# Designing a minibinder for an archaeal amino acid-binding protein

The target is an amino acid-binding protein from Archaea.

Target sequence: MIVNAELFVNDLPGQLIGSLEPISLVEGNILGVVHNRDKIIDRRICVNVTFEVDDKRLEKLKDLWQAKDIVISSLGSVHETYNMDYILIGDINAAYIDGLLKKINEATTLDEVSVKHSSKSIKTASHTSLISVKARYEDNLDKIDTILRRECKKANVTYIRGV

Starting binder sequence: SAEEHIEELLDAFLNADFASEKIKRMARYAAKYALERAEKYGSFSKESAEKEFQEGVEKWRNQ

In silico complex, binder last:
């Protein structure tokens, strides 16, 4: 998993490097470090680190940091996201889209969803909606695709993805 | 006809309030792709026309 930690480390020579050593000890992989000398609490300097680690080893990592007198201000997973845009065209309204979103939320988890509706086309007398999603896994998008293909076919709604 | 349906899809994209210029360029490309295939192979069903339009979208994205 990818994790971001905000640490407060004593402002002494070698302490920055010493704060990163526990990550290696738990077989973590450092992806990035940001050192902010302007953010000081109790003579400690802020260090933001992003790293990859096995979730089973995270408690040991916290113990190692605490043993080094490092203050953990925040510790949380950073999600890589998969983005997809879908366009639906047909005799649709907000209630229909709400029904689709409810079915999607029952089947899978999304990090973000947004919907934009467009006015009825004069030429075709149809409505167009854009559904934009961010999901944690490709499997989430596979489930959405299955639902949209099924429901749009039932309702004679055109479904275009990857916009 | 399939050609009329493809033109209706293009119109929906071009007239959507949310459509950026990027979306419009994609829709024009996808419509051209689908129309060329409809002309080459004769009448398509509505479902086939939608499939060809979707393939055009994927080709655009992979450029």
């Amino acid at each position: 998993m990818i994790v971001n930690a905000e640490l407060f480390v004593n402002d002494l020579p070698g302490q920055l490097i010493g704060s990163l050593e526990p990550i290696s000890l738990v077989e973590g992989n450092i992806l990035g470090v940001v050192h902010n000398r302007d953010k000081i609490i109790d003579r400690r300097i802020c260090v933001n680190v992003t790293f990859e680690v096995d979730d089973k080893r995270l408690e040991k990592l916290k113990d190692l940091w605490q043993a080094k007198d490092i203050v953990i201000s925040s510790l949380g997973s950073v999600h890589e996201t998969y983005n997809m845009d879908y366009i639906l065209i047909g005799d649709i309204n907000a209630a229909y889209i709400d029904g689709l979103l409810k079915k999607i939320n029952e089947a899978t988890t999304l990090d973000e969803v947004s919907v934009k509706h467009s006015s009825k086309s004069i030429k075709t007398a149809s409505h167009t909606s854009l559904i934009s999603v961010k999901a944690r896994y490709e499997d989430n998008l596979d489930k959405i695709d299955t639902i949209l293909r099924r429901e749009c076919k039932k309702a004679n709604v055109t479904y275009i993805r990857g916009v | 006809s399939a050609e009329e349906h493809i033109e209706e899809l293009l119109d929906a994209f071009l007239n959507a309030d949310f459509a950026s210029e990027k979306i419009k360029r994609m829709a024009r490309y996808a419509a051209k792709y689908a129309l060329e295939r409809a002309e080459k192979y004769g009448s398509f069903s509505k479902e086939s026309a939608e499939k060809e339009f979707q393939e055009g979208v994927e080709k655009w994205r992979n450029q």

All structures and outcomes here are computed predictions, and none has been tested experimentally.

## The binder's loop and outer helices

The first mutant combines E8G, F18A and E50D. Binder Glu8 (helix 1) touches target Thr124, and binder Glu50 (helix 3) hydrogen-bonds to target Thr158. Binder Phe18, in the loop, lies against target Ile87, Lys116, Ser118, Thr128, Ser129 and Leu130. Relative to the starting design, these edits are likely very detrimental to binding. No reliable complex emerges. Losing the broad aromatic contact is a plausible cause, though the edits cannot be separated.

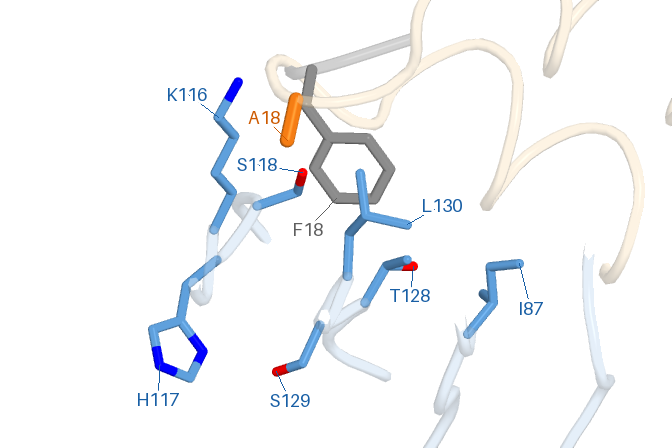
F18A beside target Ile87, Lys116, Ser118 and Leu130, with the old side chain gray, the new one orange and target residues blue. Dashes in these pictures mark polar contacts in a single prediction; the text counts only contacts that most of the models share.

Q54K replaces a helix 3 glutamine that hydrogen-bonds to the backbone of target Arg161. The mutant's predicted hold is looser. The lysine only grazes target Thr158 and Tyr159, so the missing hydrogen bond probably matters.

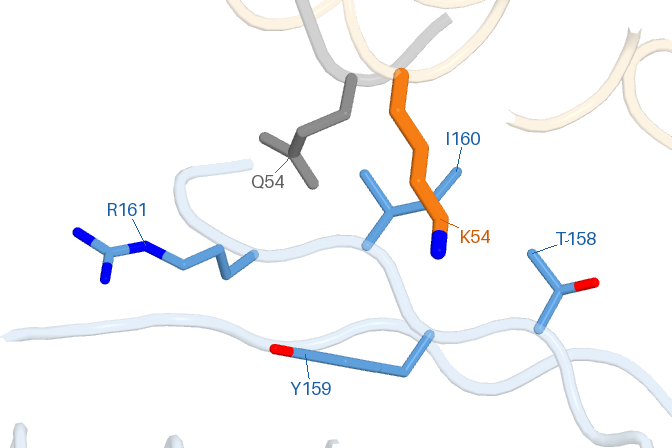
Q54K with target Thr158, Tyr159, Ile160 and Arg161.

Next come E8A, L9R and E58L. Binder Glu8 and Leu9 meet target Thr124 and Thr158, respectively, while binder Glu58 brushes target Arg161. Binding is expected to decrease sharply, and the binder cannot be placed with confidence. A long, charged arginine may fit poorly in the leucine's place, but this mutant does not isolate it.

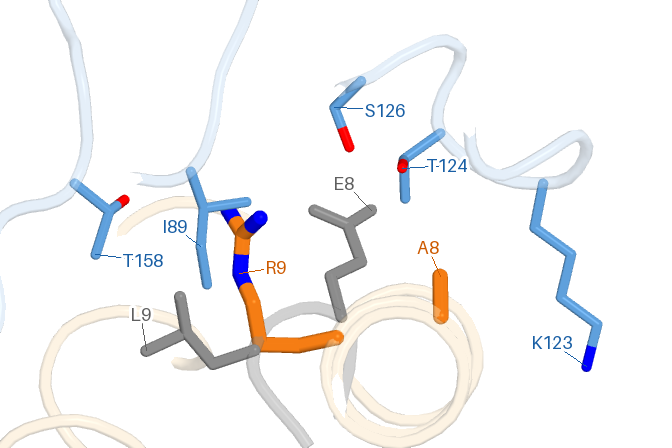
L9R and E8A near target Ile89, Thr124 and Thr158.

## From helix 1 into helix 2

A12S, S20T and K22R arrive together. Binder Ala12 rests against target Ile89, while binder Ser20 (loop) and Lys22 (helix 2) have no lasting target contact. The combination is likely beneficial for binding and becomes the best design so far. Ser12 keeps the Ile89 contact, and Thr20 stays unengaged. Arg22 forms a salt bridge with target Asp85 and a hydrogen bond to the backbone of target Val163. Arginine's forked tip suits such bridging, although no single edit can claim the gain.

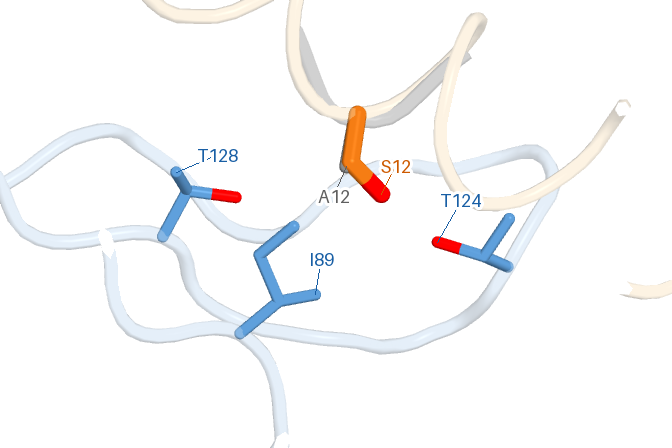
A12S with target Ile89, Thr124 and Thr128.

F13I changes a helix 1 residue touching target Ile87, Ile89, Ile160 and Val163. The modelled hold is firmer, and the edit is kept. Ile13 retains only Ile87 and Ile89, while binder Ala16 now reaches target Thr128. The smaller hydrophobic side chain may let the neighboring loop settle closer.

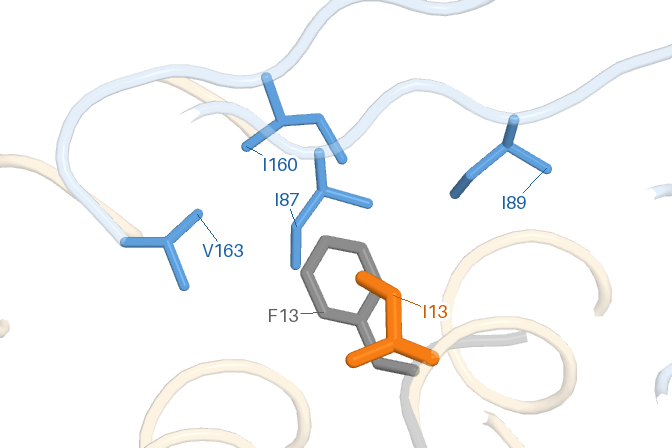
F13I among target Ile87, Ile89, Ile160 and Val163.

## Asp17 and the surrounding helices

The next mutant carries E8D, D17A and F53W. Binder Glu8 touches target Thr124, binder Asp17 lies against target Ser118 and bonds to it through the backbone, and binder Phe53 (helix 3) meets target Ile160. Binding is expected to fall below that of the best design so far. Asp8 loses its contact, Ala17 keeps only the backbone bond, and Trp53 still meets Ile160. Lost packing or added bulk could be responsible.

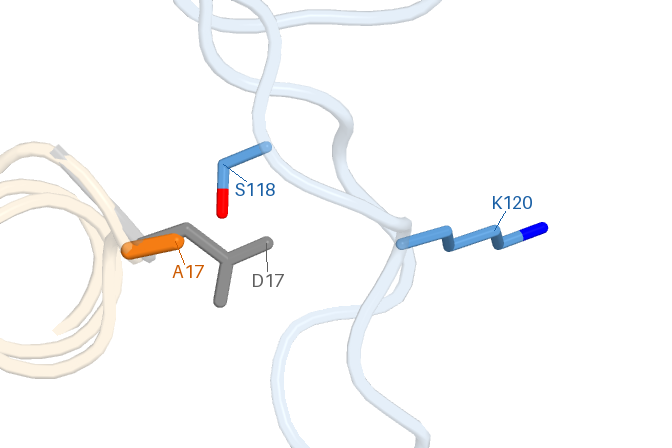
D17A near target Ser118 and Lys120.

Q54E puts an acid in place of the binder glutamine that rests against target Arg161 and bonds to its backbone. The edit is likely detrimental to binding. Glu54 instead forms a salt bridge with target Arg149. Both lysine and glutamate forfeit the backbone bond, suggesting that the neutral amide fits better than either charge.

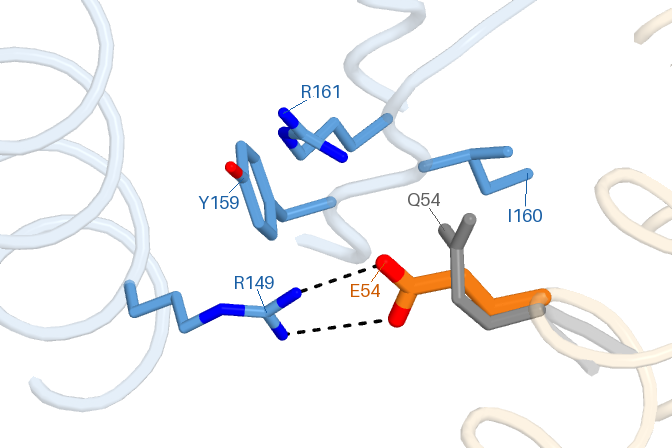
Q54E with target Arg149, Tyr159, Ile160 and Arg161.

D17E lengthens the loop side chain beside target Ser118. The predicted hold is neither firmer nor looser, so Asp17 stays. Glu17 preserves the Ser118 contacts and hydrogen-bonds to target Ser119. A bond made through the backbone probably depends little on side-chain length.

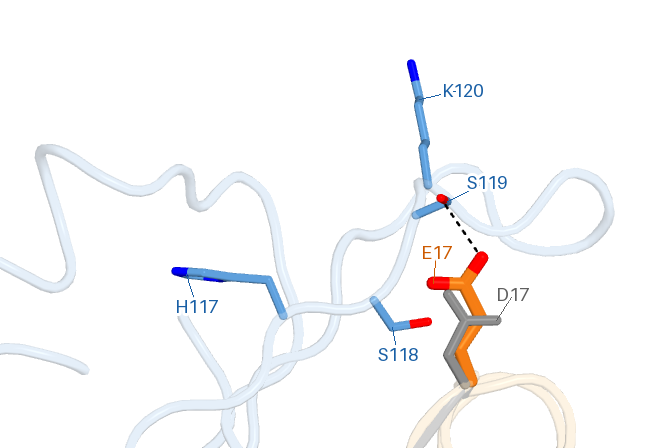
D17E beside target Ser118, Ser119 and Lys120.

I23A trims a helix 2 residue that leans on target Val163. Binding is expected to decrease. Alanine scarcely reaches the valine, which probably leaves this hydrophobic patch poorly covered.

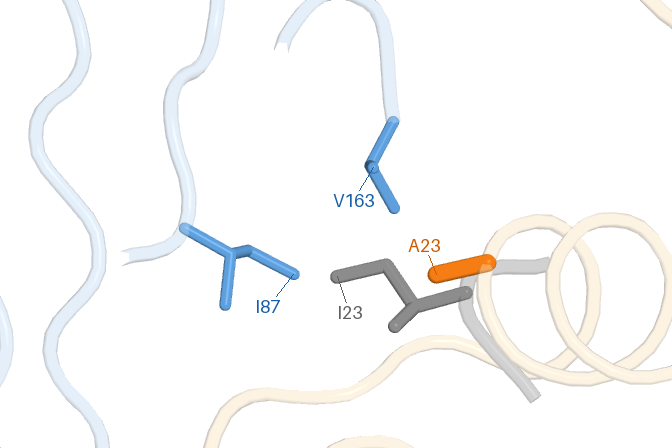
I23A with target Ile87 and Val163.

F53M replaces the binder ring against target Ile160 with a flexible chain. The edit is likely neutral for binding and is not kept. Met53 maintains the contact, and binder Leu9 also reaches target Ile89. Hydrophobic cover seems sufficient here, with or without a ring.

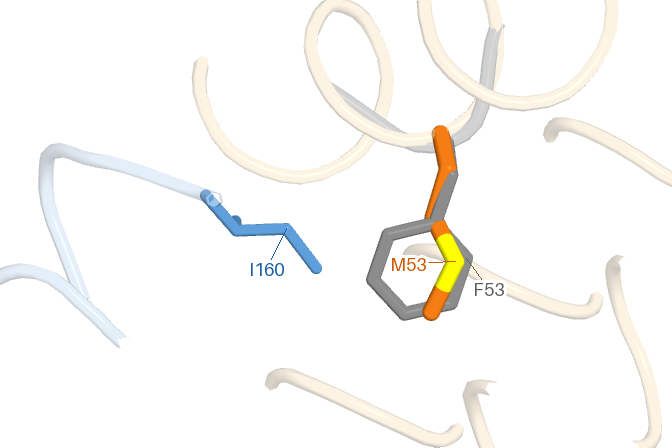
F53M next to target Ile160.

D17N removes the charge from the binder residue beside target Ser118. The modelled hold is about the same, and Asp17 again stays. Asn17 keeps both the packing and the backbone bond, although binder Ala16 slips off target Thr128. The negative charge appears dispensable.

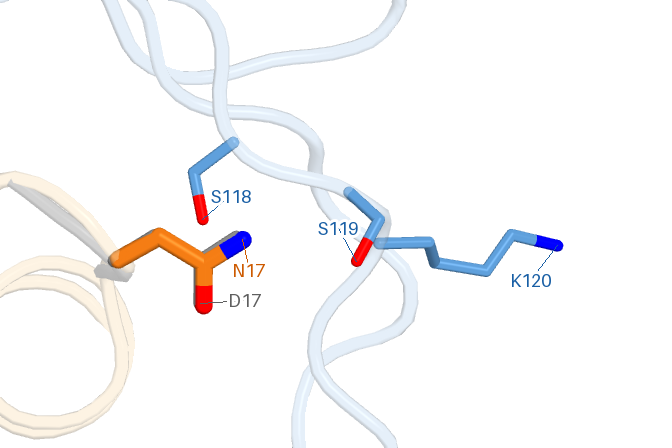
D17N near target Ser118, Ser119 and Lys120.

## The loop and helix 1

F18S removes the binder ring spanning target Ile87, Leu130 and their strand neighbors. Binding is expected to drop steeply. Ser18 hydrogen-bonds to target Ser118 and still touches target Lys116 and Leu130, but loses Ile87, Thr128 and Ser129. Binder Ile23 also shifts off target Val163. A small polar group apparently cannot replace the ring's broad nonpolar surface.

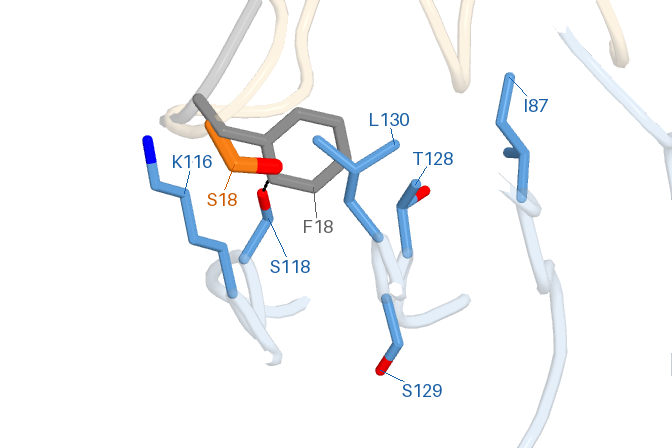
F18S with target Ile87, Lys116, Ser118, Thr128 and Leu130.

E8A, now alone, shortens the binder side chain touching target Thr124. It is likely neutral for binding and is not adopted. Ala8 only skims the threonine, so that contact seems to contribute little. This points toward L9R, E58L or the combination as the source of the earlier large loss.

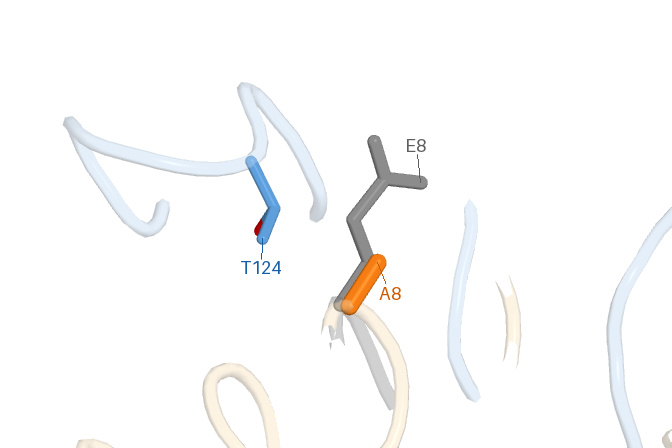
E8A beside target Thr124.

L9I reshapes the helix 1 residue against target Thr158. Judged against the best design so far, the predicted hold is firmer, and the edit is carried forward. Ile9 touches the same threonine, so the contacts do not explain the gain. Its branching may simply fit more snugly.

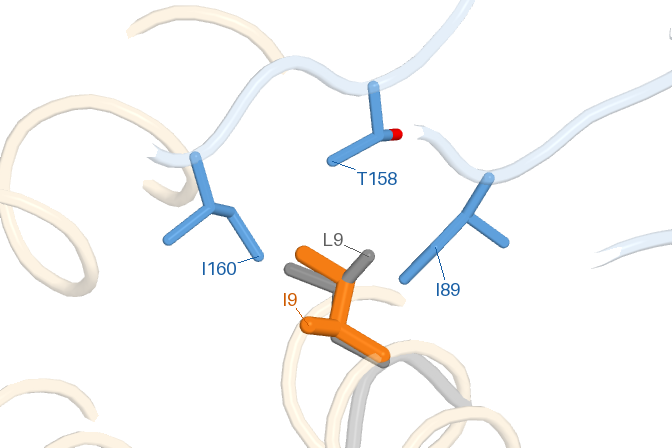
L9I with target Ile89, Thr158 and Ile160.

## The loop and its partners in helices 2 and 3

Another mutant combines A16Y, R22N and Q54V. Binder Ala16 touches target Thr128, binder Arg22 links target Asp85 and Val163, and binder Gln54 bonds to target Arg161. Binding is expected to decrease greatly, with no dependable arrangement of the two proteins. Tyrosine may crowd the loop, asparagine cannot form a salt bridge, and valine's side chain cannot hydrogen-bond. Any of these could contribute.

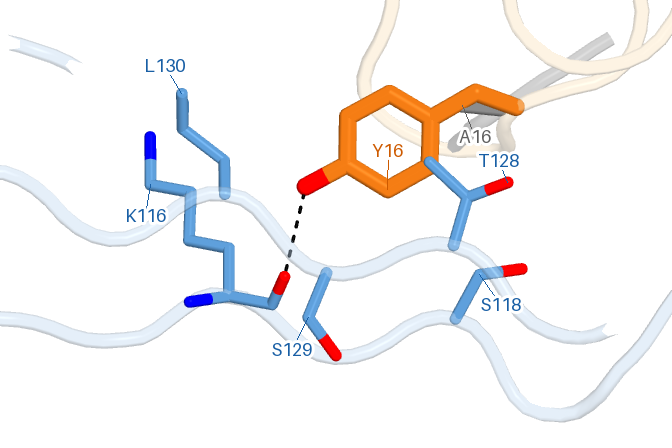
A16Y near target Lys116, Ser118, Thr128 and Leu130.

F18H puts a smaller, polar ring at the binder position covering target Ile87 and Leu130. The edit is likely strongly detrimental to binding. His18 keeps target Lys116, Ser118 and Leu130 and hydrogen-bonds to target Thr128, but loses Ile87 and Ser129. Together with the serine result, this suggests that a hydrogen bond cannot make up for lost hydrophobic bulk here.

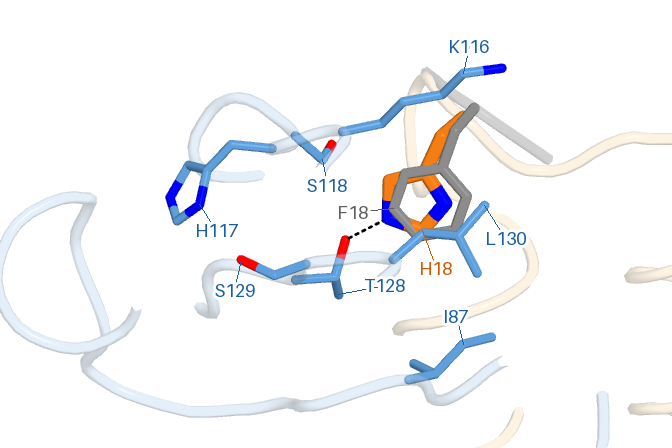
F18H among target Ile87, Lys116, Ser118, Thr128 and Leu130.

A16R, R22Q and F53W alter the binder's contacts with target Thr128, the Asp85 and Val163 pair, and Ile160, respectively. The predicted hold is far looser. Arg16 hydrogen-bonds to target Thr128 and the backbones of target Ser119 and Ser126, but binder Asp17 loses its grip on Ser118 and Ser119. Gln22 has no stable partner, while Trp53 remains on Ile160. A displaced loop and the lost salt bridge are both plausible causes.

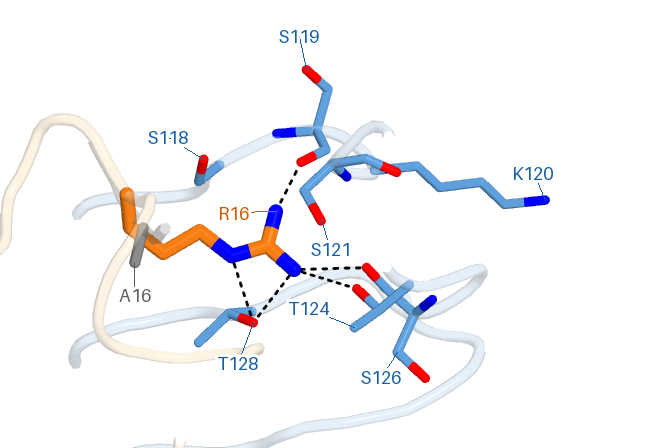
A16R with target Ser118, Ser119, Ser126 and Thr128.

## The whole interface

The best design overall carries L9I, A12S, F13I, S20T and K22R. It has a confidently modelled interface and is predicted to bind far better than the starting design.

Final binder sequence: SAEEHIEEILDSILNADFATERIKRMARYAAKYALERAEKYGSFSKESAEKEFQEGVEKWRNQ

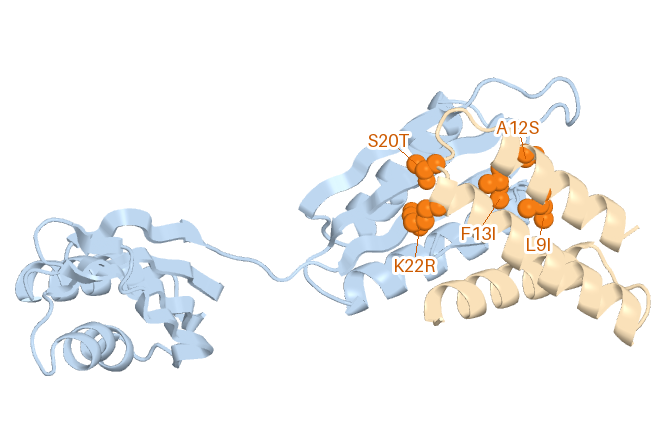
The final complex, with the target pale blue, the binder pale orange and side chains that differ from the start as orange spheres.

The predictions favor a binder that covers the hydrophobic side chains of the target's strands. Binder position 18 needs a large nonpolar ring over target Ile87 and Leu130. Isoleucine suits binder positions 9, 13 and 23, facing target Thr158, the Ile87 and Ile89 pair, and Val163, respectively. Either phenylalanine or methionine at binder position 53 can cover target Ile160.

Among polar contacts, they favor binder Gln54 against the backbone of target Arg161 and, less certainly, binder Arg22 beside target Asp85. Binder position 17 accepts aspartate, glutamate or asparagine, each retaining the backbone bond to target Ser118, and position 8 tolerates alanine.

The predictions argue against small or polar residues at binder position 18, alanine at 23 and either tested charge at 54. Bulky residues at 16 and loss of Arg22 also look risky, although those edits appear only in combinations.